Engineer: The target is a DUF1844 domain-containing protein from a Gammaproteobacteria bacterium, and the site is a helical stretch together with a loop near the N-terminus. The binder is a nanobody.

Target: MSDEFQLSQQLFEDVKDAIQKHDSRARDDIIAAQYMAALIGLALAQQHMAPPKKRELLDQLGGFAGHVLNEVEQQQMPPPPAQDAFGVWRPGDA

Starting binder: QVQLQESGGGLVQAGGSLRLSCAVSGIDSSTANIYWYRQAPGKQRELVAIILYKDLKSYADSAKGRFTISRDNTKNTVYLQMDNLKPEDTAVYYCNAPGVKREYWGQGTQVTVSS

Predicted structure:
């Protein structure tokens, strides 16, 4: 447990509640997400790192958010069709 | 010039073990998010494991308890230790460093598990 990344619905609700205490308009999930994105920028800005590294980390965090989006969407989608047995694996279609 | 290169694949008997390596250059491997994916013939690519900043880890259900992701920052290398291998683990394994604007992939390493 000490090195495992832990995402839960409760964590998500707790963060939204904290944001809503600051700005009640964050009951809208997209407004809450705007605050979350701004806080990511603030957290990176405060790091003692070269500016290009901060941009690299920002890009990687965006990629991780995309990964989580895809994982949740796959849980809500019908089973995927079988892939071509001789097909070339294509990166970037996650 | 970011490069990811996998190695360590091969043929192994069911119940055996392999350690895959992902050599990382051109980015700071100590802070990079590195993903392992696999793709078997006729199947969709699936996530296996992720190592994040400060070595936080996440595993797909198919890997939990059998596979371990780790990182050696002195060698700029991320590892996937695969134990108790099954024929269903047969696939090409890829390491990946995803991002929104920049995404890096290795060329893959074949793992074949015979029954």
């Amino acid at each position: 447990m000490s090195d495992e990344f832990q995402l839960s619905q409760q964590l998500f609700e707790d963060v939204k509640d904290a944001i809503q205490k600051h700005d009640s308009r964050a009951r809208d999930d997209i407004i809450a997400a705007q605050y979350m994105a701004a806080l990511i920028g603030l957290a990176l800005a405060q790091q003692h790192m070269a500016p290009p590294k901060k941009r690299e980390l920002l890009d990687q965090l965006g990629g991780f958010a995309g990964h989580v989006l895809n994982e949740v969407e796959q849980q809500q989608m019908p089973p995927p069709p079988a892939q071509d047995a001789f097909g070339v694996w294509r990166p970037g279609d996650a | 010039q970011v490069q990811l290169q996998e190695s360590g694949g091969g043929l192994v008997q069911a119940g055996g073990s392999l350690r895959l390596s992902c050599a990382v250059s051109g980015i700071d491997s100590s802070t990079a998010n590195i993903y392992w994916y696999r793709q078997a013939p006729g199947k969709q690519r699936e996530l296996v494991a992720i190592i994040l900043y400060k070595d936080l880890k996440s595993y797909a259900d198919s890997a939990k308890g059998r596979f371990t992701i780790s990182r050696d920052n002195t060698k700029n290398t991320v590892y996937l230790q695969m134990d108790n291998l099954k024929p269903e683990d047969t696939a090409v394994y890829y390491c990946n460093a995803p991002g929104v604007k920049r995404e890096y992939w290795g060329q893959g390493t074949q793992v074949t598990v015979s029954s």

Analyst: All structures and outcomes here are computed, with no measurements behind them. Numbering is sequential along each chain. Replacements are made in the reference, meaning the best binder so far.

Engineer: With I to W at position 27 and A to I at 32, in CDR1, does the binder hold on as well as before?

Analyst: Yes, about as well, by prediction. W27 rests against target E56, which isoleucine only grazes, while position 32 still just brushes target Q60. Binder D28 loses its packing on target K53, perhaps offsetting the gain. The reference stays.

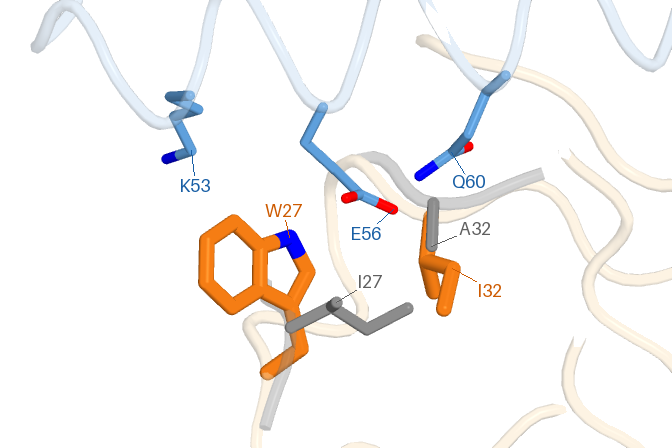
I to W at 27 and A to I at 32 near target K53, E56 and Q60, with old side chains gray, new ones orange and target residues blue. Dashes in these pictures mark polar contacts in a single prediction; the description keeps to bonds found in a majority of the models.

Engineer: Are I to V at 50, in CDR2, and G to A at 99, in CDR3, expected to increase affinity?

Analyst: No, a decrease is expected, and no reliable pose emerges. In the reference, I50 lies against target H67 and G99 skims target D59 and G63. Either shortening the first or enlarging the second could spoil the fit.

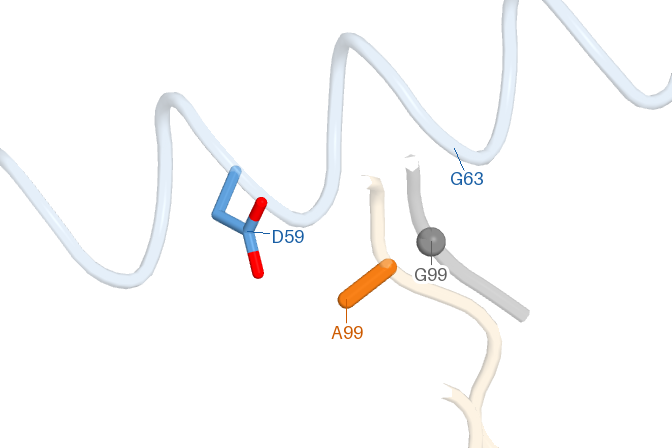
G to A at 99 beside target D59 and G63.

Engineer: Do S to E at 30 and T to V at 31, in CDR1, leave binding unchanged?

Analyst: No, predicted binding goes up. Position 30, previously without a steady partner, forms a salt bridge with target K53. V31 keeps threonine's contact with that lysine and adds target L57, a natural match for a nonpolar side chain. The pose shifts, and binder I27 and N33 gain contacts with target Q60. The pair enters the reference.

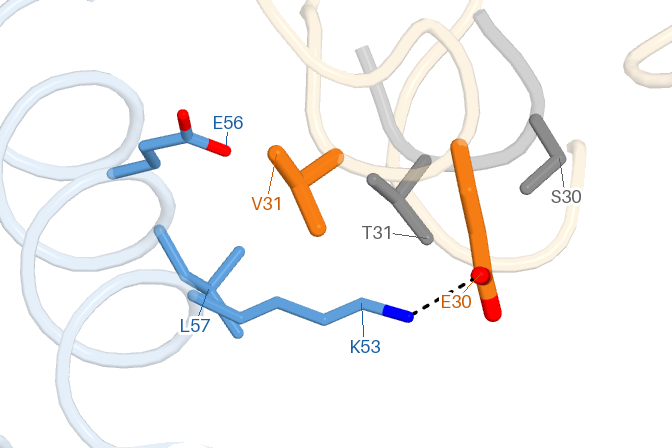
S to E at 30 and T to V at 31 near target K53, E56 and L57.

Engineer: With I to Q at 27 and V to R at 100, in CDR3, does it hold on as well?

Analyst: No, it is predicted to hold far less well, and cannot be placed with confidence. Reference I27 leans on target Q60 and V100 on target G62, so polar replacements may disturb that packing.

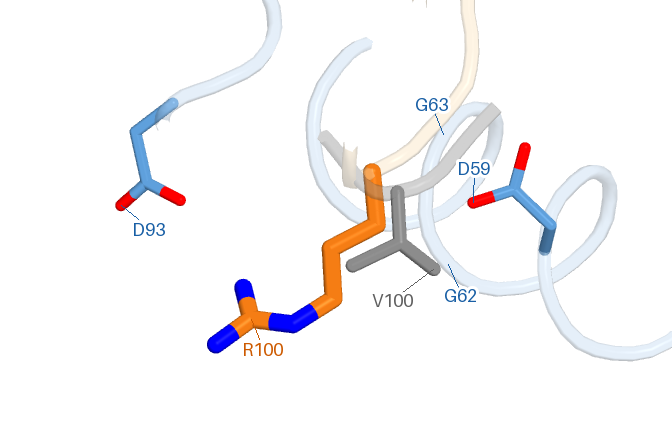
V to R at 100 with target D59, G62 and G63.

Engineer: Should V to I at 31, again with V to R at 100, increase affinity?

Analyst: No, a decrease is expected. The pose shifts, with I31 adding packing on target E56 and R100 on target D59. Both keep the old contacts, so the contacts do not explain the decline.

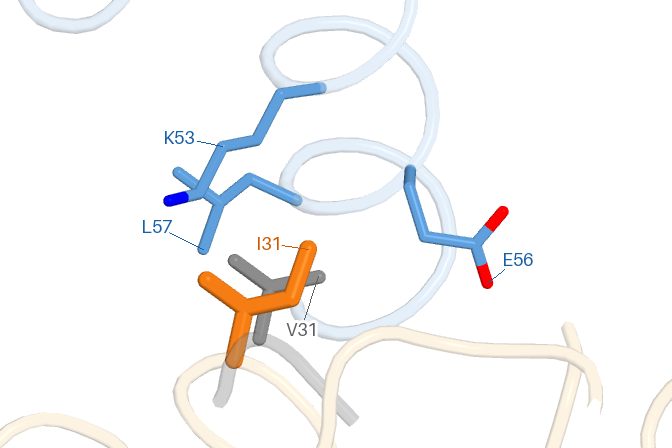
V to I at 31 beside target K53, E56 and L57.

Engineer: Do L to S at 52 and L to H at 56, in CDR2, leave binding unchanged?

Analyst: No, computed binding drops sharply, leaving the pose uncertain. Reference L52 covers target F5 and F64, and L56 meets target D3. Small, polar serine probably cannot cover those aromatic rings, though the histidine may also contribute.

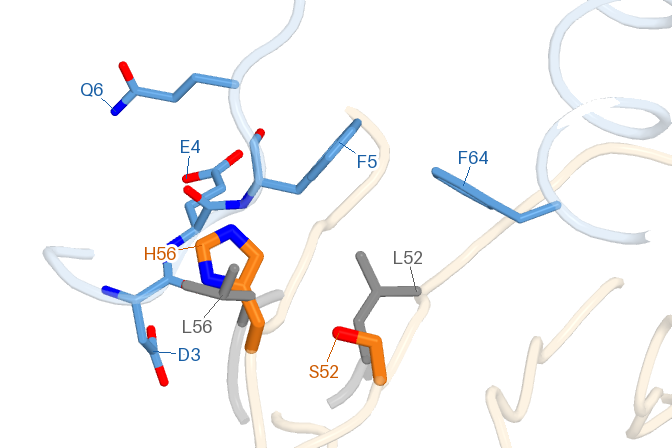
L to S at 52 and L to H at 56 near target D3, F5 and F64.

Engineer: With N to M at 33, in CDR1, and P to E at 98, in CDR3, does it hold on as well?

Analyst: Yes, and far better in the prediction. M33 keeps its backbone hydrogen bond to target Q60 and trades asparagine's side-chain bond for packing on target Q60, L61 and F64. Flexible, nonpolar methionine plausibly suits that largely hydrophobic patch. E98 settles against target G63, which proline only grazes. Both are carried forward.

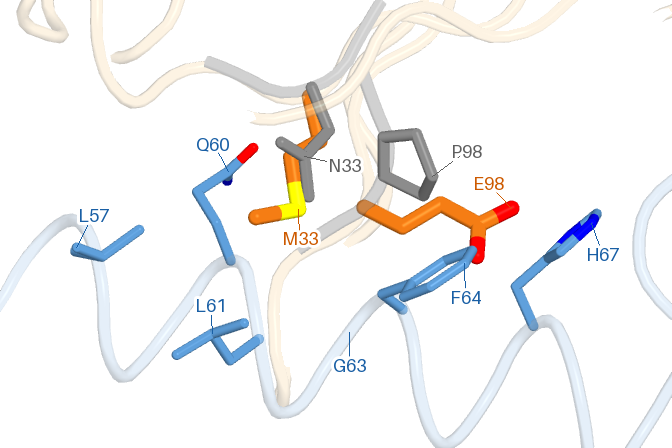
N to M at 33 and P to E at 98 near target Q60, L61, G63 and F64.

Engineer: Are Y to R at 35, in CDR1, and L to I at 56 expected to increase affinity?

Analyst: No, a large decrease is expected. R35 hydrogen-bonds to target H67 in place of tyrosine's packing, and I56 keeps target F5 but loses D3. The pose shifts, and binder D28, M33 and L47 lose packing on target K53, L61 and H67, respectively. The new bond seems poor compensation.

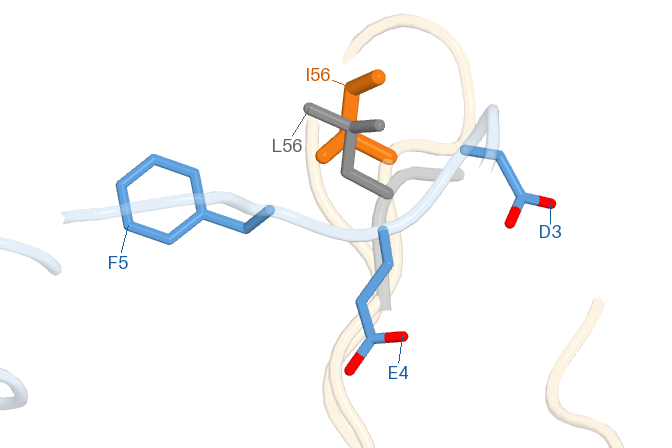
L to I at 56 beside target D3, E4 and F5.

Engineer: Do V to I at 31 and L to F at 56 leave binding unchanged?

Analyst: No, modelled binding goes down. I31 touches the same residues as valine, while F56 keeps target F5 but loses D3. Binder D28 also loses its backbone bond to target E56, and E98 its packing on target G63. The extra bulk may unsettle the fit.

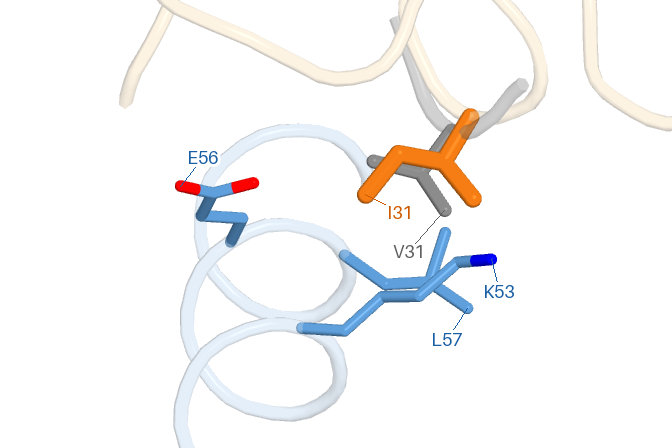
V to I at 31 with target K53, E56 and L57.

Engineer: With K to R at 57, in CDR2, and V to H at 100, does it hold on as well?

Analyst: No, a weaker hold is predicted. R57 preserves lysine's backbone bonds to target D3 and F5 and its salt bridge to D3. H100 gains a backbone bond to target D59 but loses valine's packing on D59 and G62, a possible cause.

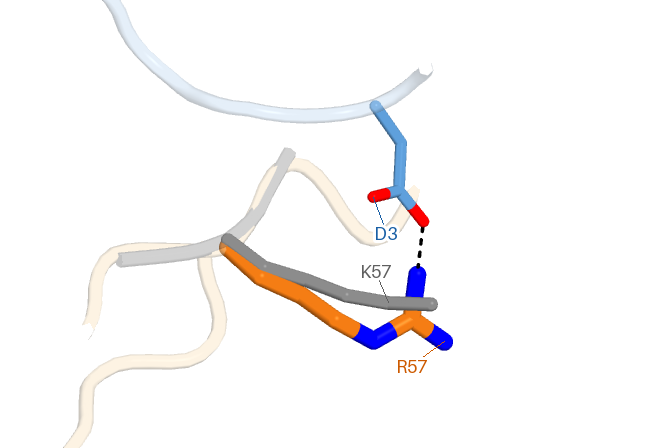
K to R at 57 beside target D3.

Engineer: Should V to Y at 31 and D to N at 55, in CDR2, increase affinity?

Analyst: No, a steep decrease is expected. Y31 leaves target K53, E56 and L57 for M49, suggesting the ring is too big for valine's place. The pose shifts, and binder I27 and D28 lose contacts, although CDR3 gains backbone bonds. Position 55 only brushes target D3 either way.

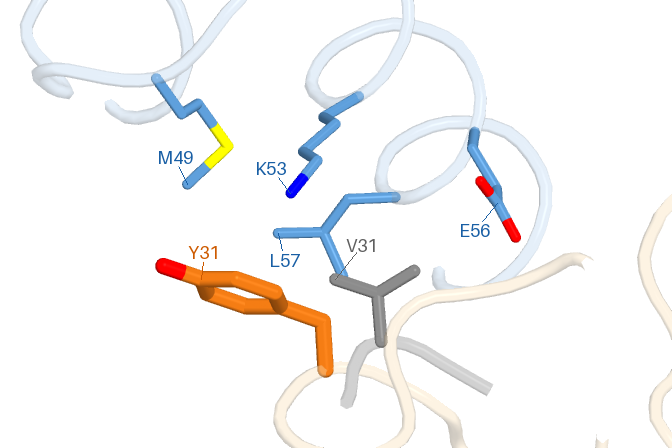
V to Y at 31 near target M49, K53, E56 and L57.

Engineer: Do V to L at 31 and V to F at 100 leave binding unchanged?

Analyst: No, predicted binding falls a long way. L31 gains a backbone bond to target Q60 but loses E56 and L57, while F100 trades packing on target D59 for another backbone bond. Binder E30 loses its salt bridge, and binder D28 and Y53 lose packing. Larger residues again seem to fit poorly.

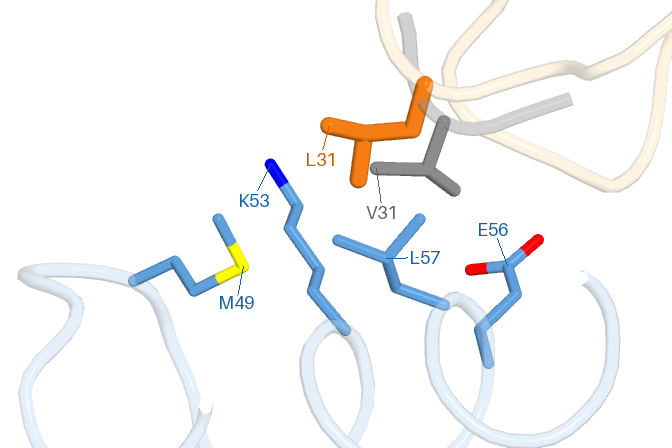
V to L at 31 near target M49, K53, E56 and L57.

Engineer: With K to R at 57 and Y to S at 59, in CDR2, does it hold on as well?

Analyst: No, far less well by prediction, with no trustworthy pose. Arginine can preserve lysine's contacts, as seen earlier, and binder Y59 only grazes target R90, so the contacts leave this large loss unexplained.

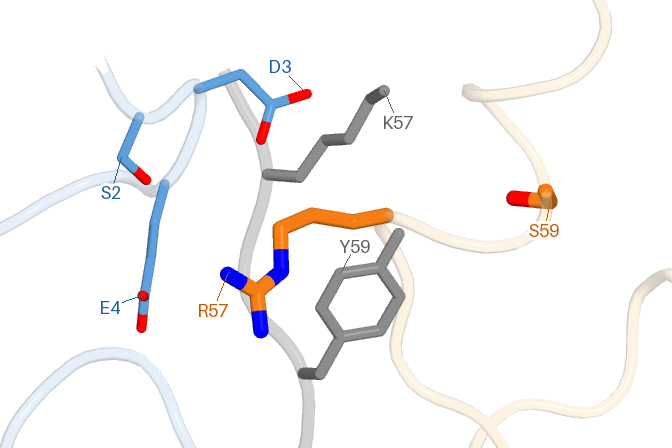
K to R at 57 and Y to S at 59, laid onto the reference pose near target S2, D3 and E4.

Engineer: Are L to S at 56 and E to I at 98 expected to increase affinity?

Analyst: No, little change is expected. S56 only skims target D3 and F5, where leucine packs, and binder K57 loses its packing on D3. I98 meets target G63 as glutamate does. Neither old side chain looks essential, unless opposing effects cancel. The reference stays.

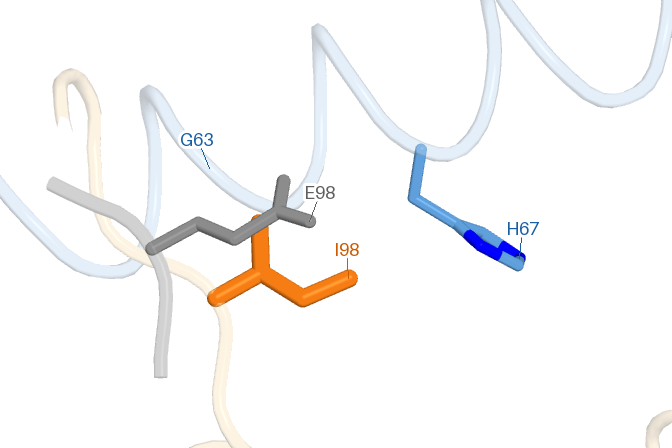
E to I at 98 beside target G63 and H67.

Engineer: Do S to M at 58, in CDR2, and E to K at 98 leave binding unchanged?

Analyst: No, computed binding goes up. M58 exchanges serine's hydrogen bond to the target G87 backbone for packing on target F5 and F64. K98 keeps target G63 and reaches H67. Both long side chains plausibly help cover the target's rings, and both join the reference.

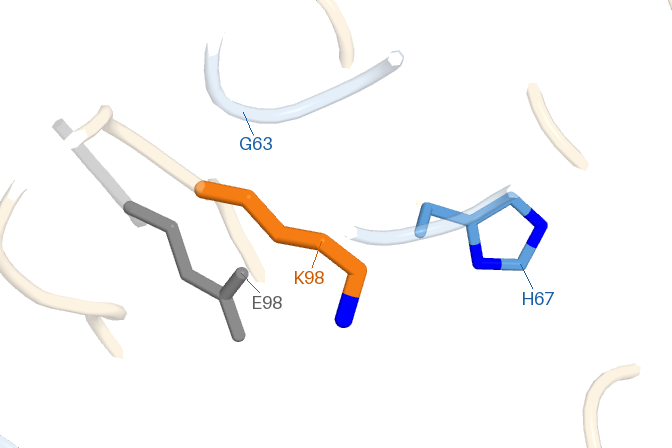
E to K at 98 beside target G63 and H67.

Engineer: With Y to L at 35 and E to Q at 103, in CDR3, does it hold on as well?

Analyst: No, a far weaker hold is predicted, without a dependable pose. Reference Y35 rests on target H67, while E103 has no steady partner. Losing the aromatic ring is the likelier cause, though no design tests it alone.

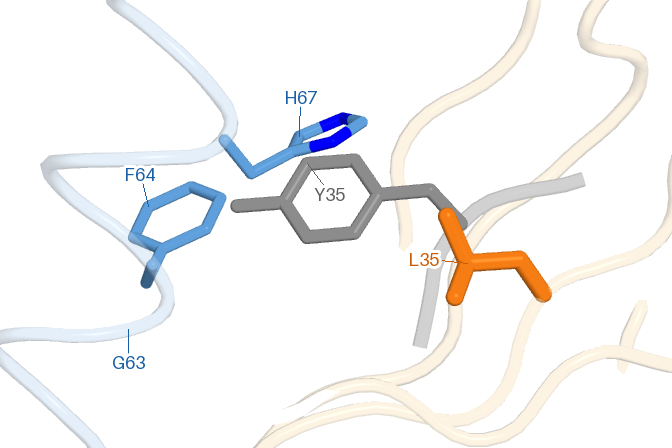
Y to L at 35 near target G63, F64 and H67.

Engineer: Which design is best overall?

Analyst: The one carrying E30, V31, M33, M58 and K98. It has a confidently modelled interface and is predicted to bind far better than the start: QVQLQESGGGLVQAGGSLRLSCAVSGIDSEVAMIYWYRQAPGKQRELVAIILYKDLKMYADSAKGRFTISRDNTKNTVYLQMDNLKPEDTAVYYCNAKGVKREYWGQGTQVTVSS

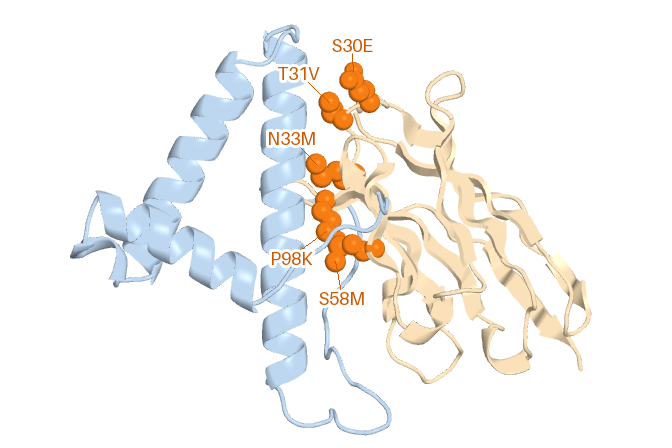
The final complex, with the target pale blue, the binder pale orange and side chains that differ from the start as orange spheres.

Engineer: What does this target want from a binder?

Analyst: The predictions favor acidic residues at binder 28 and 30 facing target K53, and nonpolar side chains at 31, 33, 52 and 58 covering target L57, L61, F5 and F64. Around target H67, they favor aromatic Y35 alongside binder L47, I50 and the long K98. Binder K57 secures the target's N-terminal loop through backbone bonds and a salt bridge, and compact V100 fits over target G62.

Because replacements come in pairs, individual roles remain inferences. Still, the predictions argue against enlarging the valines at 31 and 100, putting a small polar residue at 52, or removing the ring at 35.